# Mutating a minibinder against a bacterial polymerase nucleotidyl transferase domain-containing protein

The target was a bacterial polymerase nucleotidyl transferase domain-containing protein.

Target sequence: MIVKLNIDKNKLDKFCKENNIKKLSFFGSILTDKFTDASDIDILVEFKKDHKPGFLGMAKMERELSEFLNIKIDLKTIEELSQHIRESIVQEAEVKYG

Starting binder: HRPFREVARFLAEPIIRHDPRVARKLAKAIRSGGYSHARKILRELREFFRAVISSEAVDRFFDELERLPDEEIDAFLRAMADELAR

This is the structural model for those sequences.
Amino acid sequence: MIVKLNIDKNKLDKFCKENNIKKLSFFGSILTDKFTDASDIDILVEFKKDHKPGFLGMAKMERELSEFLNIKIDLKTIEELSQHIRESIVQEAEVKYG
Amino acid sequence: HRPFREVARFLAEPIIRHDPRVARKLAKAIRSGGYSHARKILRELREFFRAVISSEAVDRFFDELERLPDEEIDAFLRAMADELAR
């Protein structure tokens, strides 16, 4: 699926720097052949120490990233991942920034 | 306590109507956080309602919520998360 997304590296880097993002990764169905045009892109984000935004900031970032990538985004933090799958997701995730 | 559920429903409905994305992120923040995050969520929730409704009644309500013990604030937020998920 990454082949279908034309990601402007410079815009992504600027977005991440402006939002205090330490690491941004793709995970979930976008990395598989199950991903469709109707699917959301699951994005895992880690923030710089003491810079984690609140729920309003997360909503704003998700909206902006969705507009930038022109697709529905589900922006998640590591804390939102179940303990049972956390290690697997981080291991399989494809890093795009950081 | 029944007032928490009724108040939670009353507050959740305008959040869903105003911005479903905000509602989803709020619910996720509540469920993934512990007591240490509850008061931060409450402060951000006050800012949301100030921006949408803007009244001294909003501030008075949130002042009363912030005086509650942590476990009662957590219970209120859990009720909100339930209402946001329906």
């Amino acid at each position: 699926m990454i082949v279908k997304l034309n990601i402007d590296k410079n815009k992504l880097d600027k977005f991440c720097k402006e939002n205090n993002i330490k690491k941004l990764s793709f995970f979930g169905s976008i990395l598989t052949d199950k991903f469709t045009d109707a699917s959301d892109i699951d994005i895992l984000v880690e923030f710089k120490k003491d810079h984690k935004p609140g729920f309003l900031g997360m909503a704003k970032m998700e909206r902006e990233l969705s507009e930038f990538l022109n697709i529905k985004i589900d922006l998640k933090t590591i804390e939102e991942l179940s303990q049972h799958i956390r290690e697997s997701i981080v291991q399989e995730a494809e890093v795009k920034y950081g | 306590h029944r007032p928490f559920r009724e108040v939670a429903r009353f507050l959740a409905e305008p959040i869903i109507r105003h911005d479903p994305r905000v509602a989803r992120k709020l619910a996720k923040a509540i469920r993934s956080g512990g007591y240490s995050h509850a008061r931060k969520i409450l402060r951000e929730l006050r800012e949301f309602f100030r921006a949408v409704i803007s009244s001294e009644a909003v501030d008075r309500f949130f002042d009363e919520l912030e005086r509650l013990p942590d476990e009662e604030i957590d219970a209120f937020l859990r009720a909100m998360a339930d209402e946001l998920a329906r």

All structures and binding outcomes here were predicted computationally, not measured.

## Step 1: positions 21 and 29

The starting binder, the first template, received two helix 2 mutations: R to K at position 21 and A to I at position 29. R21 lay against target A59, E62 and R63, forming a salt bridge with E62 despite the nearby positive charge of R63. A29 only grazed target F55.

The variant underperformed the template by a wide margin in silico and could not be placed reliably on the target. Lysine's shorter reach or isoleucine's bulk may have been responsible, but the pairing left that open.

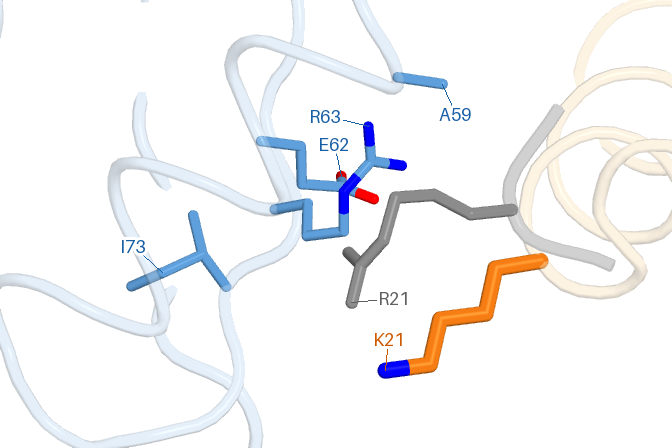
R to K at position 21 near target A59, E62 and R63, with the old side chain gray, the new one orange and target residues blue. In every panel, a dashed line is a polar contact in that particular model; the text follows the consensus of the predictions, so the two can differ.

## Step 2: position 22

The mutation was V to Y at position 22, where the helix 2 valine sat against target F55 and L56.

In silico, this badly underperformed the template. No trustworthy binding mode emerged, probably because a tyrosine ring needs more room than this hydrophobic spot offered.

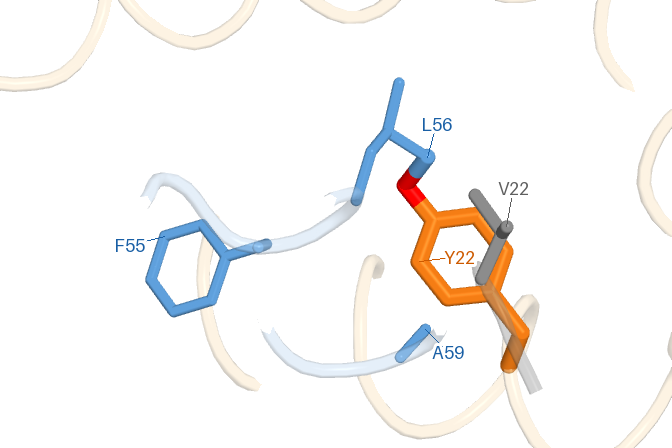
V to Y at position 22, with target F55, L56 and A59.

## Step 3: position 25

Next came K to H at position 25, in helix 2. The lysine touched target F55, M58, A59 and E62, with a salt bridge to E62 and a hydrogen bond to the L75 backbone.

Histidine outperformed lysine in silico, and this variant became the template. H25 kept the same packing partners and hydrogen-bonded to E62. Binder K28 took over the bond to target L75 and gained a salt bridge with E80, while binder S32 lost touch with E80. A compact ring with polar nitrogens plausibly suited this partly hydrophobic, partly acidic site.

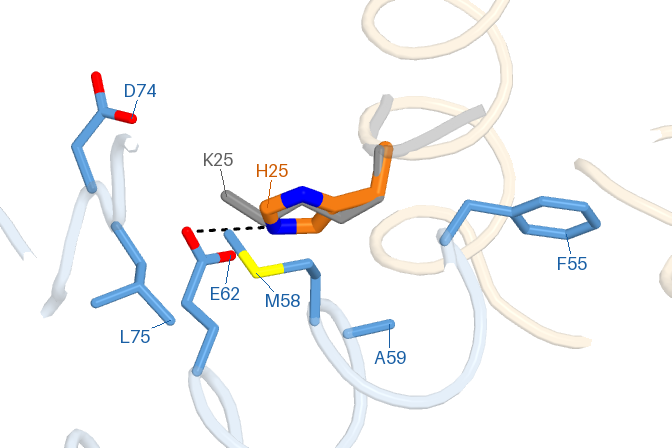
K to H at position 25, with target F55, M58, A59, E62 and L75.

## Step 4: positions 21 and 44

This step combined R to K at position 21 with E to D at position 44. R21 was paired with target E62. E44, in helix 3, rested against target G54, F55 and L56 and hydrogen-bonded to the backbone of F55 and L56.

Although both mutations preserved charge, the variant heavily underperformed in silico, and its placement was uncertain. The shorter side chains may have failed to reach their partners, though neither mutation could be blamed individually.

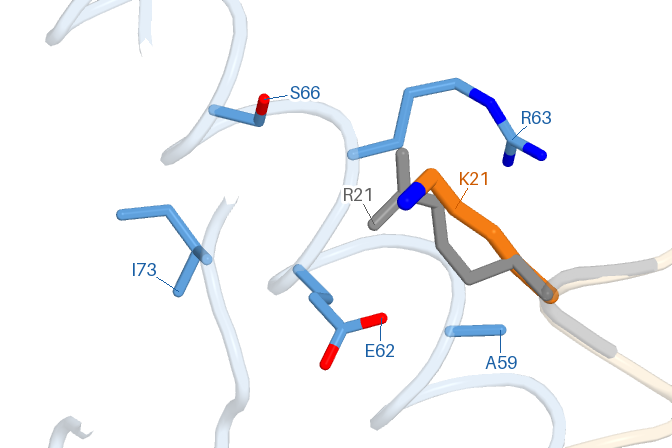
R to K at position 21, with target A59, E62 and R63.

## Step 5: positions 21 and 41

The mutations were R to S at position 21 and I to V at position 41. R21 covered target A59, E62 and R63, while I41, in helix 3, leaned on target F55.

The pair underperformed severely in silico. S21 managed a hydrogen bond to E62 but lost the salt bridge and packing, and V41 hardly reached F55. Both mutations thinned the interface, so either could have contributed.

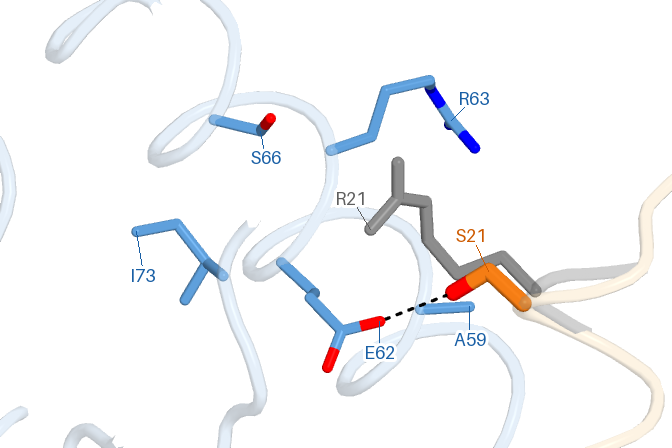
R to S at position 21, with target A59, E62 and R63.

## Step 6: position 44

E to L at position 44 replaced the glutamate that hydrogen-bonded to the backbone of target F55 and L56.

Leucine greatly underperformed glutamate in silico, leaving no dependable model of the complex. Backbone NH groups at the start of a helix often need an acceptor, so E44 probably capped this target helix, which a hydrocarbon side chain cannot do.

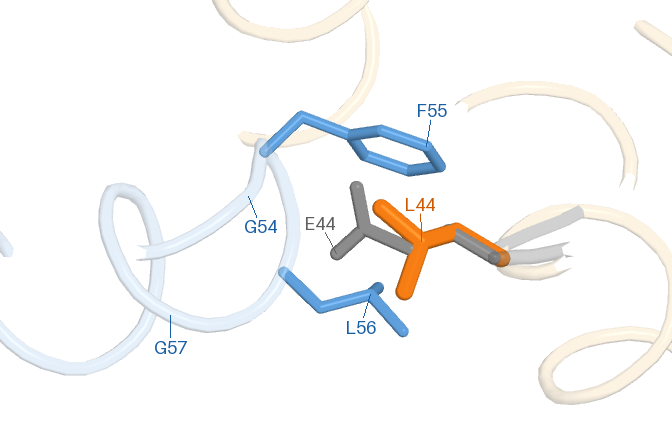
E to L at position 44, overlaid on the template's pose, with target G54 to G57.

## Step 7: position 44

With E to Y at position 44, an aromatic side chain replaced the glutamate beside target G54, F55 and L56.

Here the variant underperformed sharply in silico, and no convincing complex was predicted. Tyrosine can hydrogen-bond, but a neutral hydroxyl on a long, rigid ring was probably a poor substitute for a carboxylate.

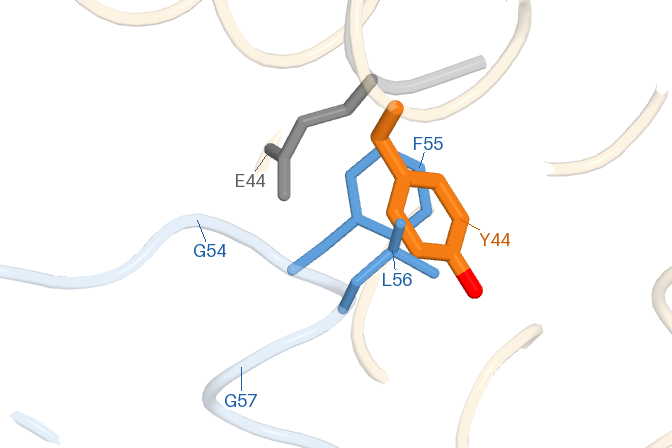
E to Y at position 44, overlaid on the template's pose, with target G54 to G57.

## Step 8: position 28

The mutation was K to L at position 28, in helix 2. K28 formed salt bridges with target D74 and E80, lay along E80 and hydrogen-bonded to the L75 backbone.

Leucine roughly matched lysine in silico, so the template was retained. L28 kept only the packing against target E80, which binder S32 also touched again. Lysine's polar contacts may have added little overall, since exposed salt bridges compete with water.

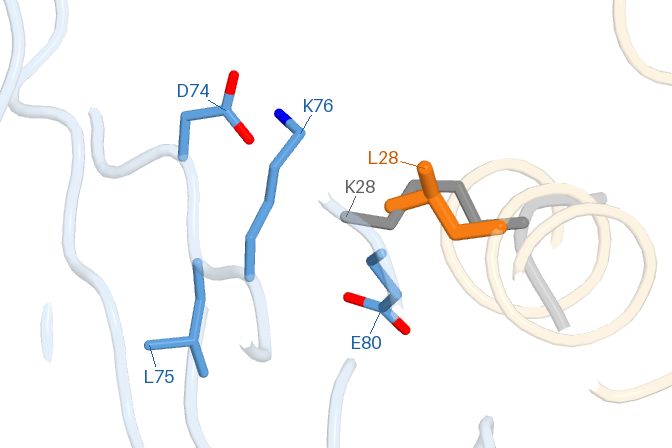
K to L at position 28, with target D74, L75, K76 and E80.

## Step 9: position 29

A to M at position 29 lengthened a side chain that had only brushed target F55.

The variant underperformed the template in silico, even though M29 made contact with target G54 and F55. Those contacts did not explain the decline; perhaps the extra volume disturbed the fit around F55.

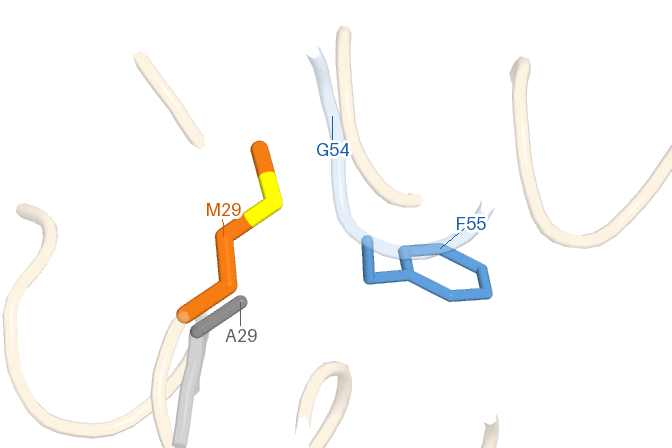
A to M at position 29, with target G54 and F55.

## Step 10: positions 41 and 44

Helix 3 took two mutations, I to F at position 41 and E to R at position 44. I41 touched target F55, and E44 bonded to the F55 and L56 backbone.

In silico the result underperformed by a long way, with no reliable binding mode. Arginine cannot accept those hydrogen bonds and phenylalanine may have crowded F55, but their effects were not separated.

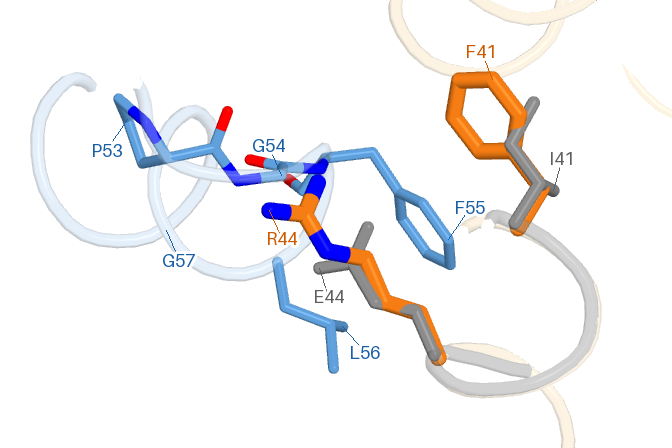
I to F at position 41 and E to R at position 44, overlaid on the template's pose, with target P53 to G57.

## Step 11: positions 21 and 44

Here R to M at position 21 accompanied E to K at position 44. The original residues engaged target E62 and the backbone of target F55 and L56, respectively.

This combination drastically underperformed in silico, and its position on the target was unresolved. Methionine cannot form a salt bridge and lysine cannot accept backbone hydrogen bonds, so both polar anchors were presumably lost.

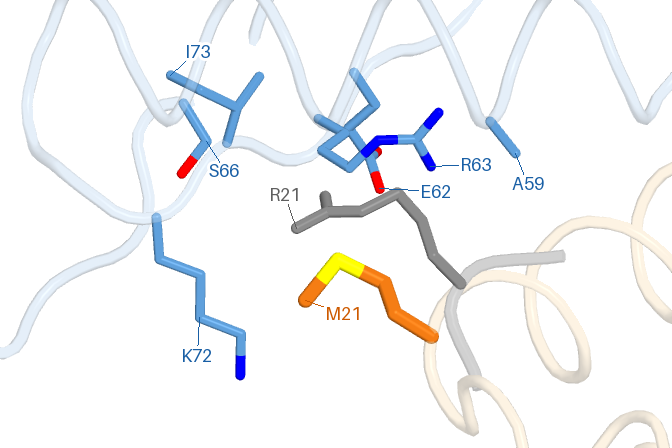
R to M at position 21, overlaid on the template's pose, with target A59, E62 and R63.

## Step 12: positions 18 and 54

The binder received H to L at position 18, in helix 1, and S to G at position 54, in a loop. Neither original residue consistently touched the target.

Together they outperformed the template in silico and were carried forward. The new residues also made no lasting target contact, so the interface offered no explanation. An effect on the binder's own fold was possible, from either mutation or both.

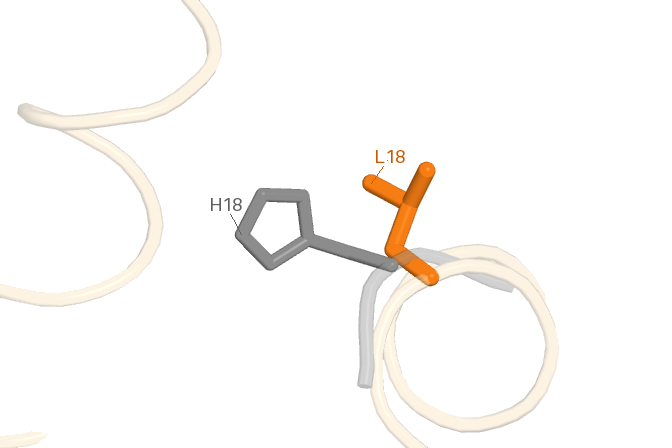
H to L at position 18, with no target residue close enough to show.

## Step 13: positions 40 and 41

This step paired K to G at position 40 with I to L at position 41, both in helix 3. K40 skimmed target K52, P53 and G54, and I41 by now touched target F55 only lightly.

The variant markedly underperformed the template in silico and gave no credible docked structure. Glycine may have weakened the helix carrying binder E44, or leucine may have fitted poorly.

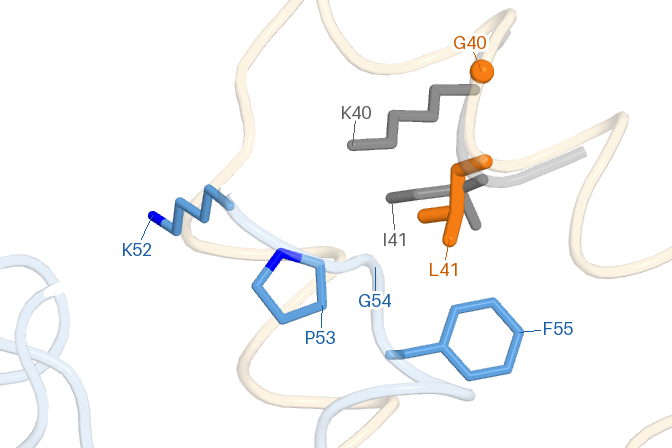
K to G at position 40 and I to L at position 41, overlaid on the template's pose, with target K52 to F55.

## Step 14: position 29

A to W at position 29 put an indole ring where alanine had made glancing contact with target F55.

Tryptophan underperformed alanine by a large margin in silico, and the binder could not be positioned with confidence. Taken with the methionine result and the less conclusive isoleucine pairing, this suggested that space here was limited.

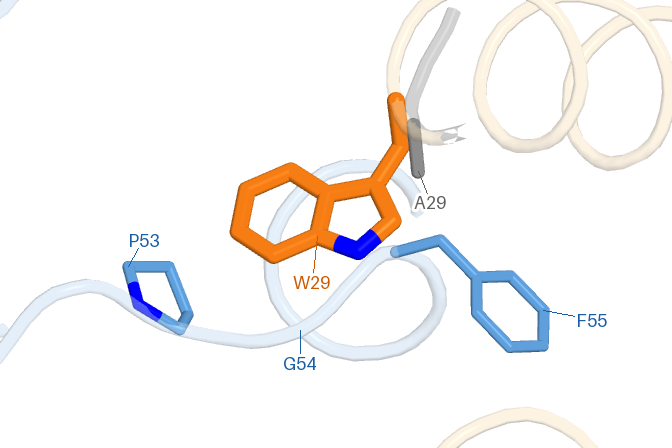
A to W at position 29, with target P53, G54 and F55.

## Step 15: position 21

R to E at position 21 reversed the charge of the residue that lay against target A59, E62 and R63 and formed a salt bridge with E62.

On its own, this mutation strongly underperformed in silico. E21 lost the packing and sat near the like charge of E62. Its new salt bridge with target K72, and a hydrogen bond from binder K40 to the target K52 backbone, evidently did not compensate. Arginine probably mattered for both its charge and its shape, consistent with the earlier paired mutations.

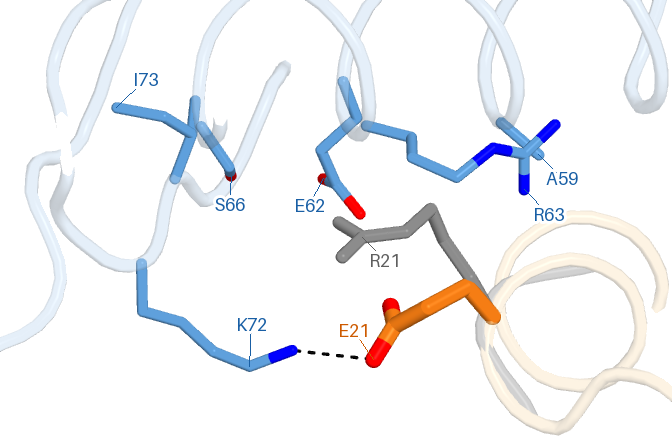
R to E at position 21, with target A59, E62, R63 and K72.

## Step 16: position 28

The mutation was K to R at position 28, where lysine paired with target D74 and E80 and hydrogen-bonded to the L75 backbone.

Arginine outperformed lysine in silico and was kept. R28 retained the D74 and L75 bonds and lay against target K76 and E80, despite losing the E80 salt bridge and approaching K76's positive charge. Binder H25 also gained contact with target L75, and binder S32 with target E79. Since leucine had matched lysine, broader packing seemed a likelier explanation than charge alone.

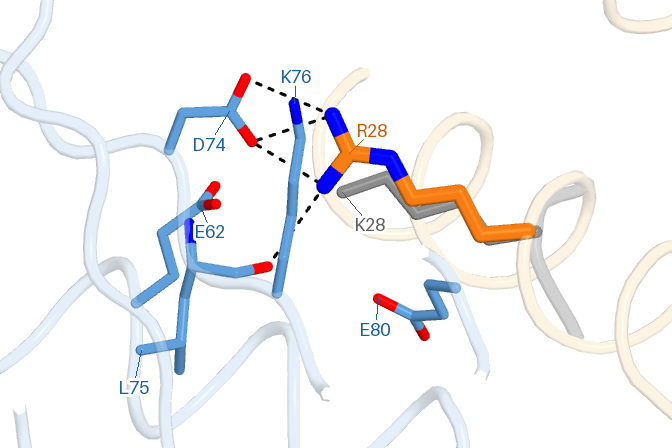
K to R at position 28, with target D74, L75, K76 and E80.

## What the predictions favored

The best design came from step 16. It carried L18, H25, R28 and G54, had a confidently modelled interface, and far outperformed the starting binder in silico.

Final binder: HRPFREVARFLAEPIIRLDPRVARHLARAIRSGGYSHARKILRELREFFRAVIGSEAVDRFFDELERLPDEEIDAFLRAMADELAR

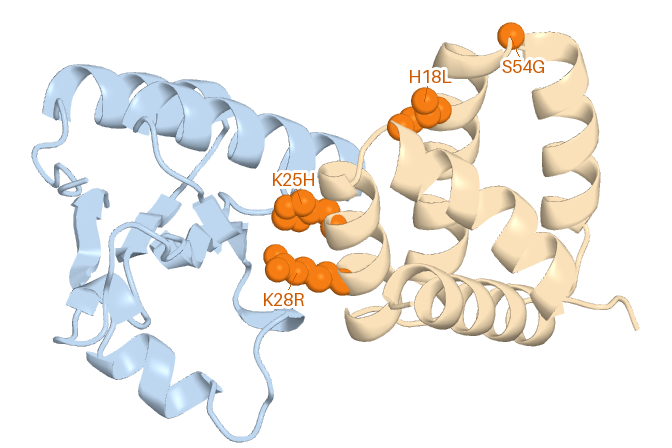
The final complex, with the target pale blue, the binder pale orange and mutated side chains as orange spheres.

The predictions favored hydrophobic coverage of target F55 and L56, supplied by binder V22, L26, L45 and F48, although only V22 among these was varied. Around that patch, they favored glutamate at binder position 44 for the target backbone, arginine at 21 and histidine at 25 for target E62, and arginine at 28 for target D74 through E80. Binder R24 also paired with E62 but went untested.

The changes to avoid, by these predictions, were bulk at binder positions 22 and 29, a negative charge at 21, and replacement of E44. Keeping I41 looked prudent, though it was only ever changed alongside another residue.